Q: The target is a radical SAM domain protein from Desulfovibrionaceae, with the sequence MFEIPYVEIHTVDHCNNNCRWCHNYSPFCPEKEYEPRDYFPGLDILNGENFHLGAISLMGGEPFLHSDITRFAFQIYERYKRPMVITSNGFWLSEEAVRAYKDLWQLMSLVKISRYPTIEKRLGGYEEAYRIAMLIKEYNPHVRIQFPQKSIFNKLETFDQPREVKRFCGNSHCMALLRDMTVHRCGAGGYQRFAPEGMLSEGFKNCPHMSYDLKSFDYHDFVLWRSRFPLEACSYCNFSDRTPSVGWKVEKGHKPFNTDYELAYHYNLAKSMVIQENLEDAQRRAEFIRCNYGELPQVDVINGLVASQHGDMAGSLKAFSSALQKDSNNPDAKYFLDLLS

The starting minibinder is GITLEQFKRFMVKLLQHQLPGYEENKELQDALKNIENLEDLKKFFEVLLQSTDNQFMSIQTVNALDLVDKAMADGSMTLEEIQSKYFRTMMKHM

Predicted starting complex, target first:
Amino acid sequence: MFEIPYVEIHTVDHCNNNCRWCHNYSPFCPEKEYEPRDYFPGLDILNGENFHLGAISLMGGEPFLHSDITRFAFQIYERYKRPMVITSNGFWLSEEAVRAYKDLWQLMSLVKISRYPTIEKRLGGYEEAYRIAMLIKEYNPHVRIQFPQKSIFNKLETFDQPREVKRFCGNSHCMALLRDMTVHRCGAGGYQRFAPEGMLSEGFKNCPHMSYDLKSFDYHDFVLWRSRFPLEACSYCNFSDRTPSVGWKVEKGHKPFNTDYELAYHYNLAKSMVIQENLEDAQRRAEFIRCNYGELPQVDVINGLVASQHGDMAGSLKAFSSALQKDSNNPDAKYFLDLLS
Amino acid sequence: GITLEQFKRFMVKLLQHQLPGYEENKELQDALKNIENLEDLKKFFEVLLQSTDNQFMSIQTVNALDLVDKAMADGSMTLEEIQSKYFRTMMKHM
Repeated sequence: MFEIPYVEIHTVDHCNNNCRWCHNYSPFCPEKEYEPRDYFPGLDILNGENFHLGAISLMGGEPFLHSDITRFAFQIYERYKRPMVITSNGFWLSEEAVRAYKDLWQLMSLVKISRYPTIEKRLGGYEEAYRIAMLIKEYNPHVRIQFPQKSIFNKLETFDQPREVKRFCGNSHCMALLRDMTVHRCGAGGYQRFAPEGMLSEGFKNCPHMSYDLKSFDYHDFVLWRSRFPLEACSYCNFSDRTPSVGWKVEKGHKPFNTDYELAYHYNLAKSMVIQENLEDAQRRAEFIRCNYGELPQVDVINGLVASQHGDMAGSLKAFSSALQKDSNNPDAKYFLDLLS
Repeated sequence: GITLEQFKRFMVKLLQHQLPGYEENKELQDALKNIENLEDLKKFFEVLLQSTDNQFMSIQTVNALDLVDKAMADGSMTLEEIQSKYFRTMMKHM
């Protein structure tokens, strides 16, 4: 039985935190989320009888930007029963969010909350972020929680001329599974299609053996491919030597955060709180949206949903109508107003 | 199986190679040096988990912590057995 230490899958490509030198190129990715079933054909092979799959890592961009990360994780876990890891920048940390994700924590073996300077400052410092994150253990006392430091960042550099491979790169254990049933030996190579023109050297791009096509799966060929090191691309990458550690920075030409993605997150969180009958939490989140983003139709929709749960039909209709006055094409307001008509 | 002293020497070399900032990480160095029993090994892996950004090392450290916790609860494994298993895993995947 051949051991596969872990496989990583994107839940979304996009991220709210615009990190310079992101190895998945998230500041340049389009807004895109995926469904668990998009990964089933590849994961079925990698968790097949010939392999021991050590863990499935939920990543992205930022996984918590997915509209229903708990369901995503649940469907993966139910099918494969393997240890689950989720890696996040932690922007979502609050007591009510931890409560809203109670079923997600039940599925996790490891929760990684990366310590980005911009996000940590906004959360009120590491000690506060740590305190909130440790509330996760109230829902799963067995889960491990990790806080990788990101104030120092490994700057990826690629070259046009090959260089001596001087060290083993831990990223070579990566198996980034894409929805087209290809697996890739590192994220920098696997997601290179998202890199802006000129960012990656020609020497690094298009090297052989970076990927394997599971649609043409052969066990012997796969084992040879997976066991290969160094890869040709490693000769064109500074990680084969000693990577420069630099201070974390925002990507050039970007704001530190994508506020549209964060608004969408808060709105989805509030809707989830209503579904869970956490109406006080939903109301507080609607007020948070109003205070930080304005008198938006999203606030009216949440208020309408909360009113409906209290049996206040008139208040509910008024709130959904108010949302449509602000945005006549708001799909949620249209839908809920129609249901009540 | 490897001895505790052999394990400690191996881990110093591994961490020097794989963990940026190891030489400045006194807490981790002391935790490694002070391993004598399962409780010490648990402390070492807890500190290591918080010191690494590497996904492979994070996952193997969680696996090691799970073995240590089980061993402390029911005596299923000795200190030597856990350190030897971790050593073989890291050597195989290095």

A: All structures and effects on binding here are computed predictions, not measurements.

Q: In the first trial, do the binder changes His17 to Arg, Phe56 to Ala and Asp66 to Gly gain binding?

A: No, predicted binding falls sharply, and no reliable pose emerges. On helix 4, Phe56 packs against target Pro5 and His173, and Asp66 forms a salt bridge with target Arg144. Losing the ring and the charge plausibly matters more than changing His17, which only grazes target Arg167.

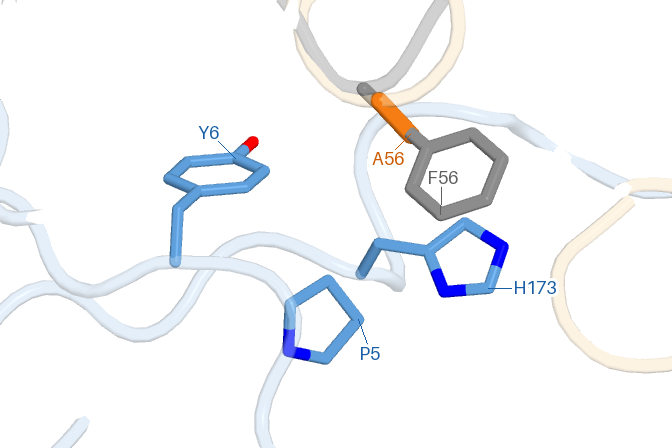
Phe56 to Ala on the earlier pose near target Pro5, Tyr6 and His173, with the old side chain gray, the new orange and target residues blue. Only one of the repeated predictions is pictured each time, with dashes for its possible hydrogen bonds; the discussion ignores those that don't recur across predictions.

Q: Should Gln50 to Lys be avoided?

A: Yes, predicted binding drops steeply, with no dependable pose. From helix 3, Gln50 hydrogen-bonds to the backbone of target Ile145 and Phe147. Its amide can both donate and accept hydrogen bonds, whereas lysine only donates, which may explain the loss.

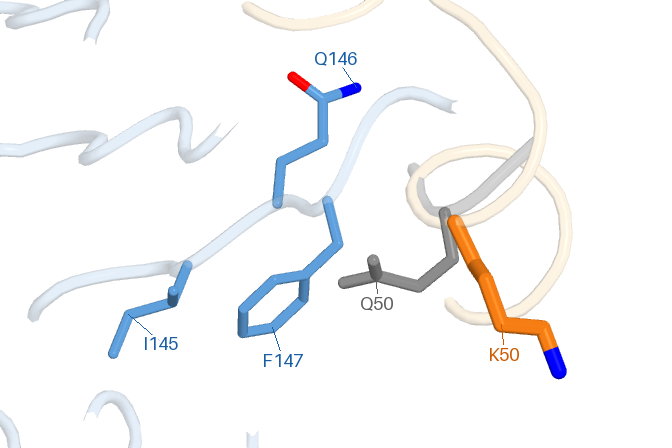
Gln50 to Lys beside target Ile145, Gln146 and Phe147.

Q: Do Gln60 to Lys, Leu65 to Ile and Asp69 to Tyr improve on the baseline?

A: No, they are a large predicted step backward, leaving the pose uncertain. Binder Leu65 packs on target Arg144, and Asp69 pairs with its charge, which tyrosine cannot do. Binder Gln60 only brushes target Pro5, but no single change can be blamed.

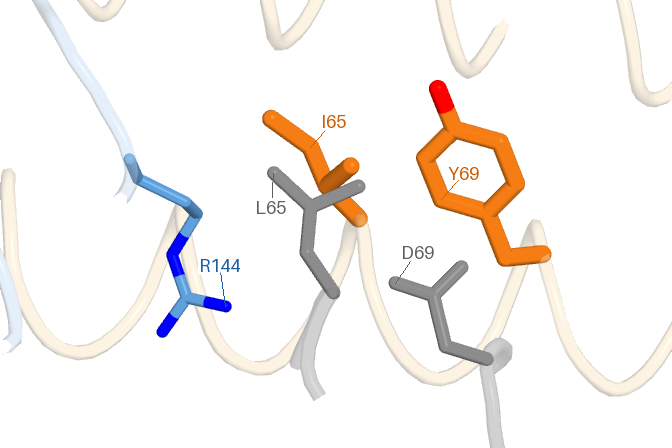
Leu65 to Ile and Asp69 to Tyr near target Arg144.

Q: Do Gln18 to Gly, Gln60 to Asn and Asp66 to Ala raise, lower or preserve binding?

A: They lower predicted binding greatly, and no clear pose forms. Alanine gives up the salt bridge to target Arg144. Gln18 only skims target Arg167, Phe168 and Gly170, though glycine there could loosen helix 1.

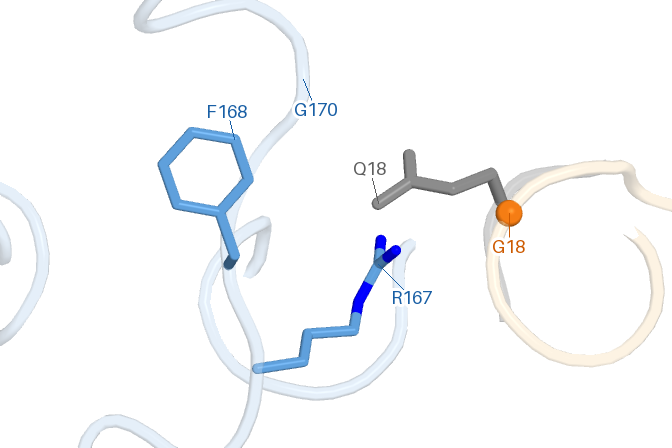
Gln18 to Gly near target Arg167, Phe168 and Gly170.

Q: Is Gln50 to Leu worse than the baseline?

A: Yes, it is predicted to be far worse, with no settled pose. Leucine is similar in size but cannot hydrogen-bond to the backbone of target Ile145 and Phe147, suggesting that bulk cannot replace the amide.

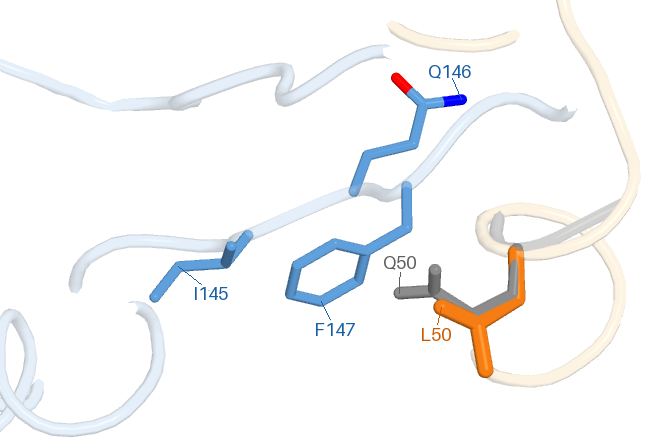
Gln50 to Leu on the earlier pose beside target Ile145, Gln146 and Phe147.

Q: Do Val68 to Ile, Gln83 to Val and Met94 to Gln gain binding?

A: Yes, they gain predicted binding and become the baseline. None of the new residues steadily touches the target, and the faint contact of Met94 with target Phe168 and His173 disappears. Elsewhere, binder Gln18 now packs on Phe168, and binder Asn54 hydrogen-bonds to the backbone of target Gly170. The benefit appears indirect.

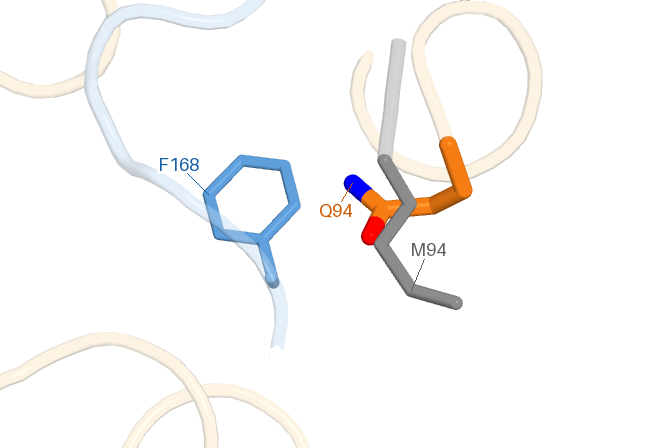
Met94 to Gln near target Phe168.

Q: Should Gln18 to Arg be avoided?

A: Yes, predicted binding drops. Arginine packs on target Phe168 just as glutamine does, so the contacts do not explain the decline.

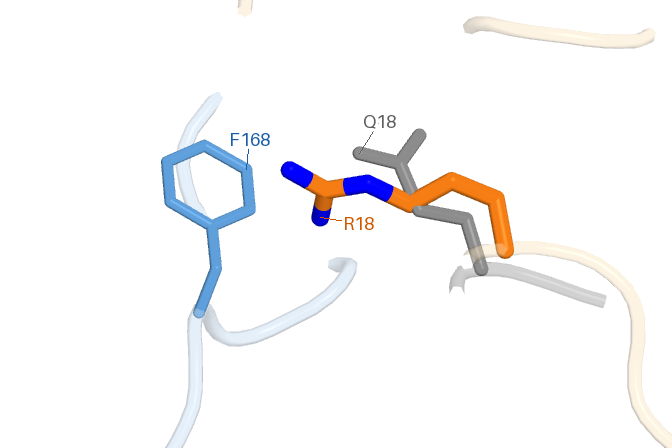
Gln18 to Arg beside target Phe168.

Q: Are Leu49 to Tyr, Gln60 to Glu and Lys92 to Arg an improvement?

A: No, they are a major predicted setback, without a trustworthy pose. Binder Leu49 packs on target Gln146 and hydrogen-bonds to it through its backbone, so a bulkier tyrosine may crowd that spot. Arginine could in principle keep the salt bridge from Lys92 to target Glu3, but the effects cannot be separated.

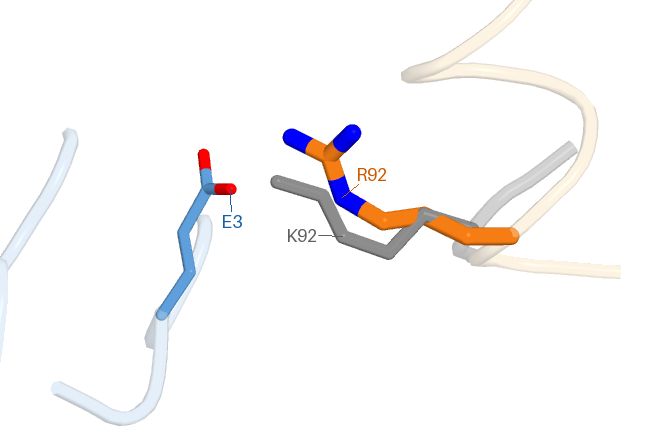
Lys92 to Arg on the earlier pose near target Glu3.

Q: What do Asn54 to Asp, Gln60 to Met and Asp66 to Asn do to binding?

A: They roughly preserve predicted binding, and the baseline stays. Asn66 replaces the salt bridge to target Arg144 with a hydrogen bond, so a neutral polar group seems acceptable. Asp54 loses the bond to target Gly170, and Met60 still only grazes target Pro5. Binder Gln18 and His93 also stop packing on target Phe168 and His173, respectively.

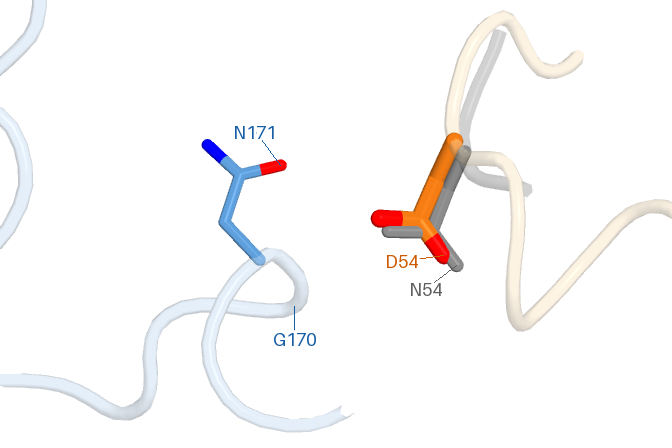
Asn54 to Asp near target Gly170 and Asn171.

Q: Is the variant with Gln18 to Met, Leu49 to Ala and Asp66 to Gly worse?

A: Yes, much worse in the prediction. The pose shifts, with Met18 resting on target Gly170 instead of Phe168 and Gly66 hardly reaching target Arg144. Ala49 still packs on target Gln146, but the hydrogen bonds from binder residues 49, 50 and 52 to target residues 145 to 147 vanish. Those bonds probably help seat the binder.

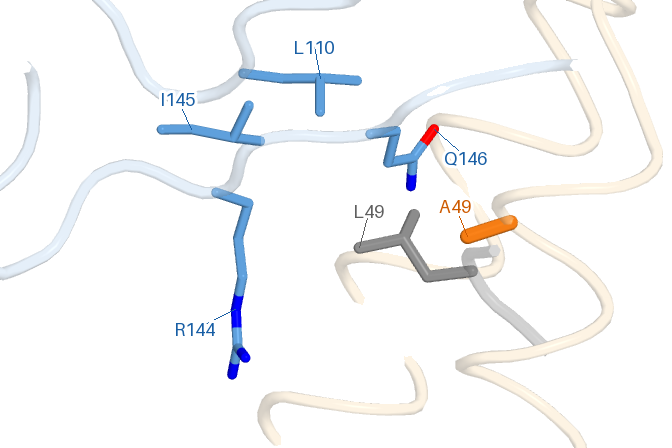
Leu49 to Ala near target Leu110, Arg144, Ile145 and Gln146.

Q: Do Gln18 to Met, Gln50 to Asn and Gln55 to Asp gain binding?

A: No, they lose much of the predicted binding, and the pose is unresolved. Gln55, on helix 4, packs on target Tyr6 and hydrogen-bonds to target Ser57 and Lys112. Asn50 and Asp55 are each a carbon shorter than glutamine and may fall short of their partners.

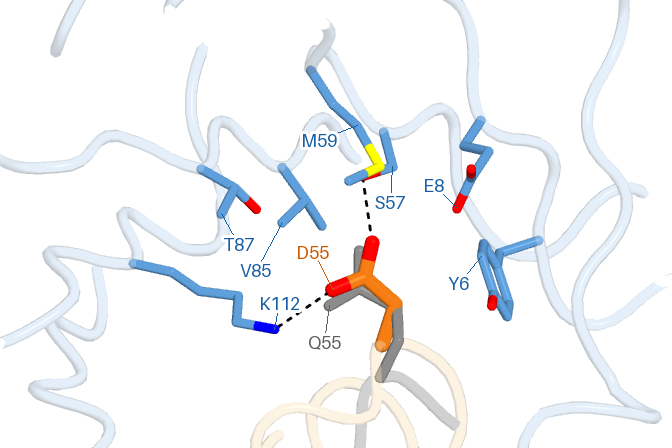
Gln55 to Asp among target residues including Tyr6, Ser57 and Lys112.

Q: Should Asp53 to Ala, Asn54 to Ser and Asp66 to Ser be avoided?

A: As a set, yes: predicted binding plunges and no firm pose remains. Asp53, in a binder loop, packs on target Pro148 and forms a salt bridge with target Lys150. Removing that bridge along with the one to target Arg144 is a plausible cause, and Ser54 may also miss target Gly170.

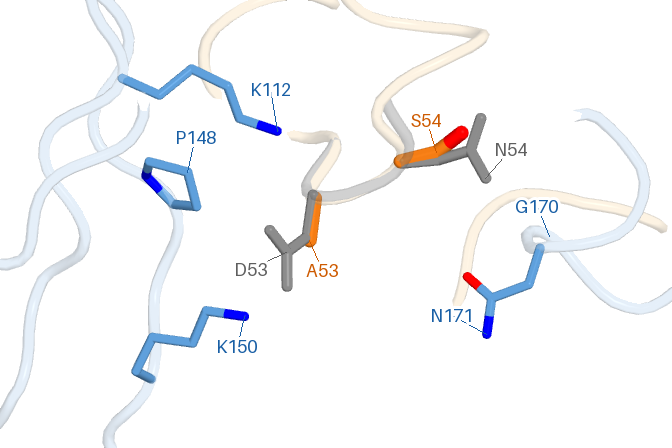
Asp53 to Ala and Asn54 to Ser on the earlier pose near target Pro148, Lys150, Gly170 and Asn171.

Q: Is Gln55 to Phe an improvement?

A: No, it is a big predicted step back. The ring packs on target Tyr6 and Lys112 but cannot make the hydrogen bonds to target Ser57 and Lys112, and binder His93 stops packing on target His173. Packing apparently cannot substitute for polar bonds here.

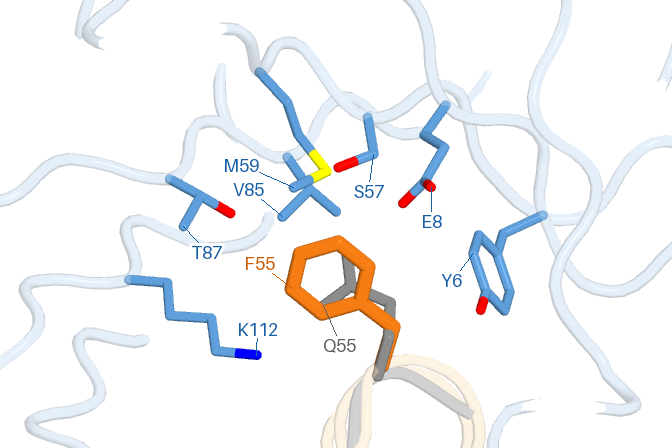
Gln55 to Phe among target residues including Tyr6, Ser57 and Lys112.

Q: Do Gln55 to Glu, Ile59 to Phe and Asp69 to Leu raise, lower or preserve binding?

A: They lower predicted binding. The binder takes a different pose, in which none of the three keeps a steady contact. Ile59 normally packs on target Tyr6 and Ala55, where a ring may not fit, and Leu69 cannot pair with the charge of target Arg144.

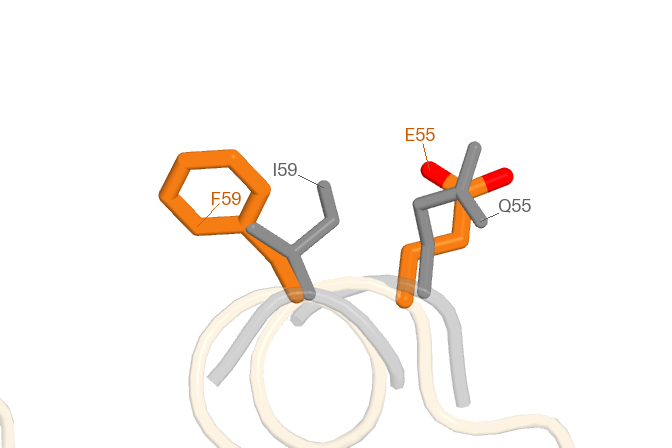
Gln55 to Glu and Ile59 to Phe, with the old binder laid onto the new pose and no target residue close enough to draw.

Q: Is the variant with Asn54 to Asp, Val62 to Ala and Asp69 to His worse?

A: Yes, it is predicted to be far worse, lacking a credible pose. Asp54 is tolerated in an earlier combination, which points toward the other changes. Alanine trims the packing of Val62 on target Leu110 and Arg144, while histidine removes a negative charge facing that arginine.

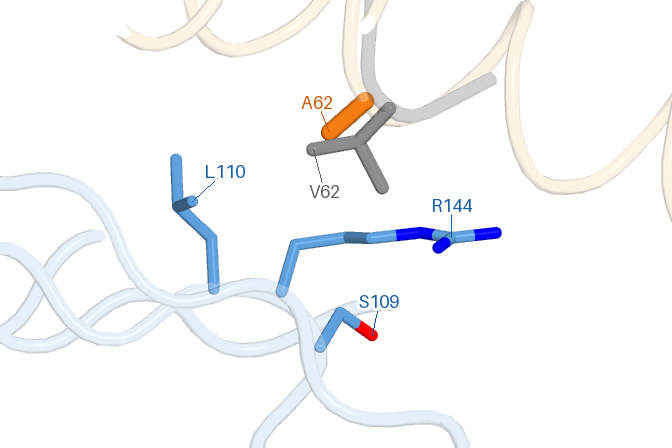
Val62 to Ala near target Ser109, Leu110 and Arg144.

Q: Does Gln18 to Tyr gain binding?

A: Yes, it gains predicted binding and becomes the baseline. In place of glutamine's packing on target Phe168, tyrosine hydrogen-bonds to target His173, while binder His17 now packs on Phe168. Binder His93 loses its contacts with His173, but the exchange seems favorable, perhaps because the rigid ring holds its hydroxyl within reach.

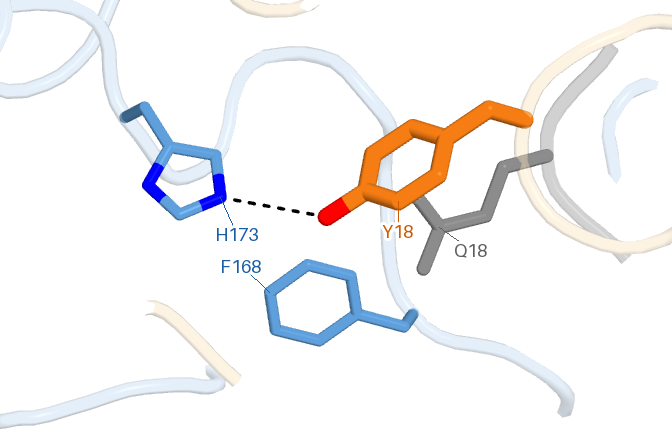
Gln18 to Tyr beside target Phe168 and His173.

Q: Should Asn37 to Thr, Asp69 to Glu and Phe87 to Lys be avoided?

A: No, they boost predicted binding and are kept. The longer Glu69 retains the salt bridge to target Arg144, although binder Leu65 loses a backbone hydrogen bond to that residue. Positions 37 and 87 make no steady target contact before or after, so the contacts leave the gain unexplained.

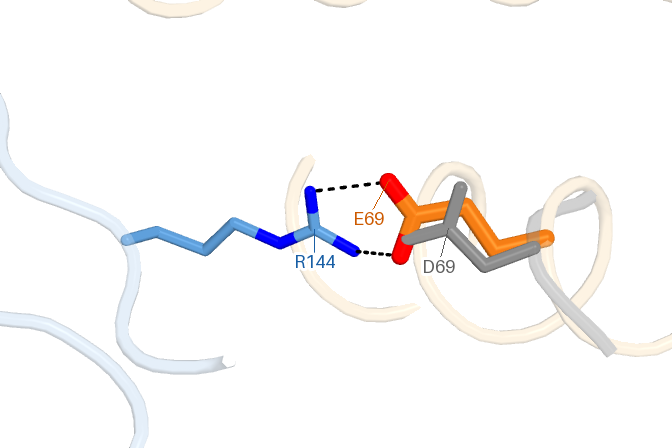
Asp69 to Glu beside target Arg144.

Q: Which design is best overall?

A: This last one, which has a confident modelled interface and far better predicted binding than the start. It carries Tyr18, Thr37, Ile68, Glu69, Val83, Lys87 and Gln94: GITLEQFKRFMVKLLQHYLPGYEENKELQDALKNIETLEDLKKFFEVLLQSTDNQFMSIQTVNALDLIEKAMADGSMTLEEIVSKYKRTMMKHQ

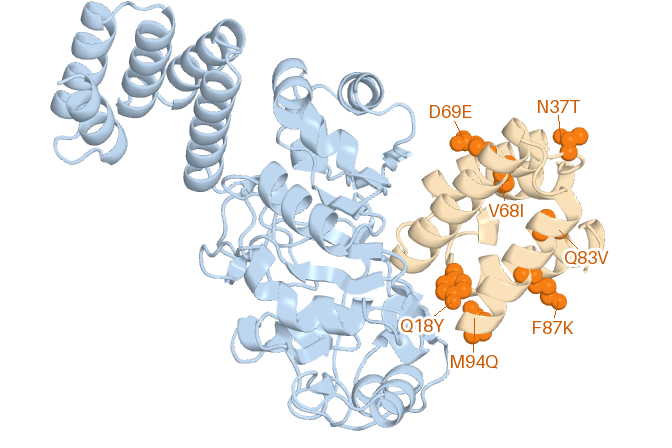
The final complex, with the target pale blue, the binder pale orange and side chains differing from the start as orange spheres.

Q: What does this target want from a binder?

A: The predictions favor glutamine at binder position 50, bonding to the backbone of target Ile145 and Phe147, and at 55, bonding to target Ser57 and Lys112. Tyrosine at 18 suits target Phe168, Gly170 and His173. These three have the clearest support, from single changes.

Less directly, the predictions favor moderate hydrophobic side chains at binder positions 49, 59, 62 and 65, and phenylalanine at 56 against target Pro5 and His173. Target Arg144 suits an acid at 69 and an acid or amide at 66, while binder Asp53 and Lys92 complement target Lys150 and Glu3.

Avoid replacing either key glutamine or putting arginine at 18. Combinations that shrink the packing residues or strip the polar partners from target Arg144 are also predicted to fare poorly.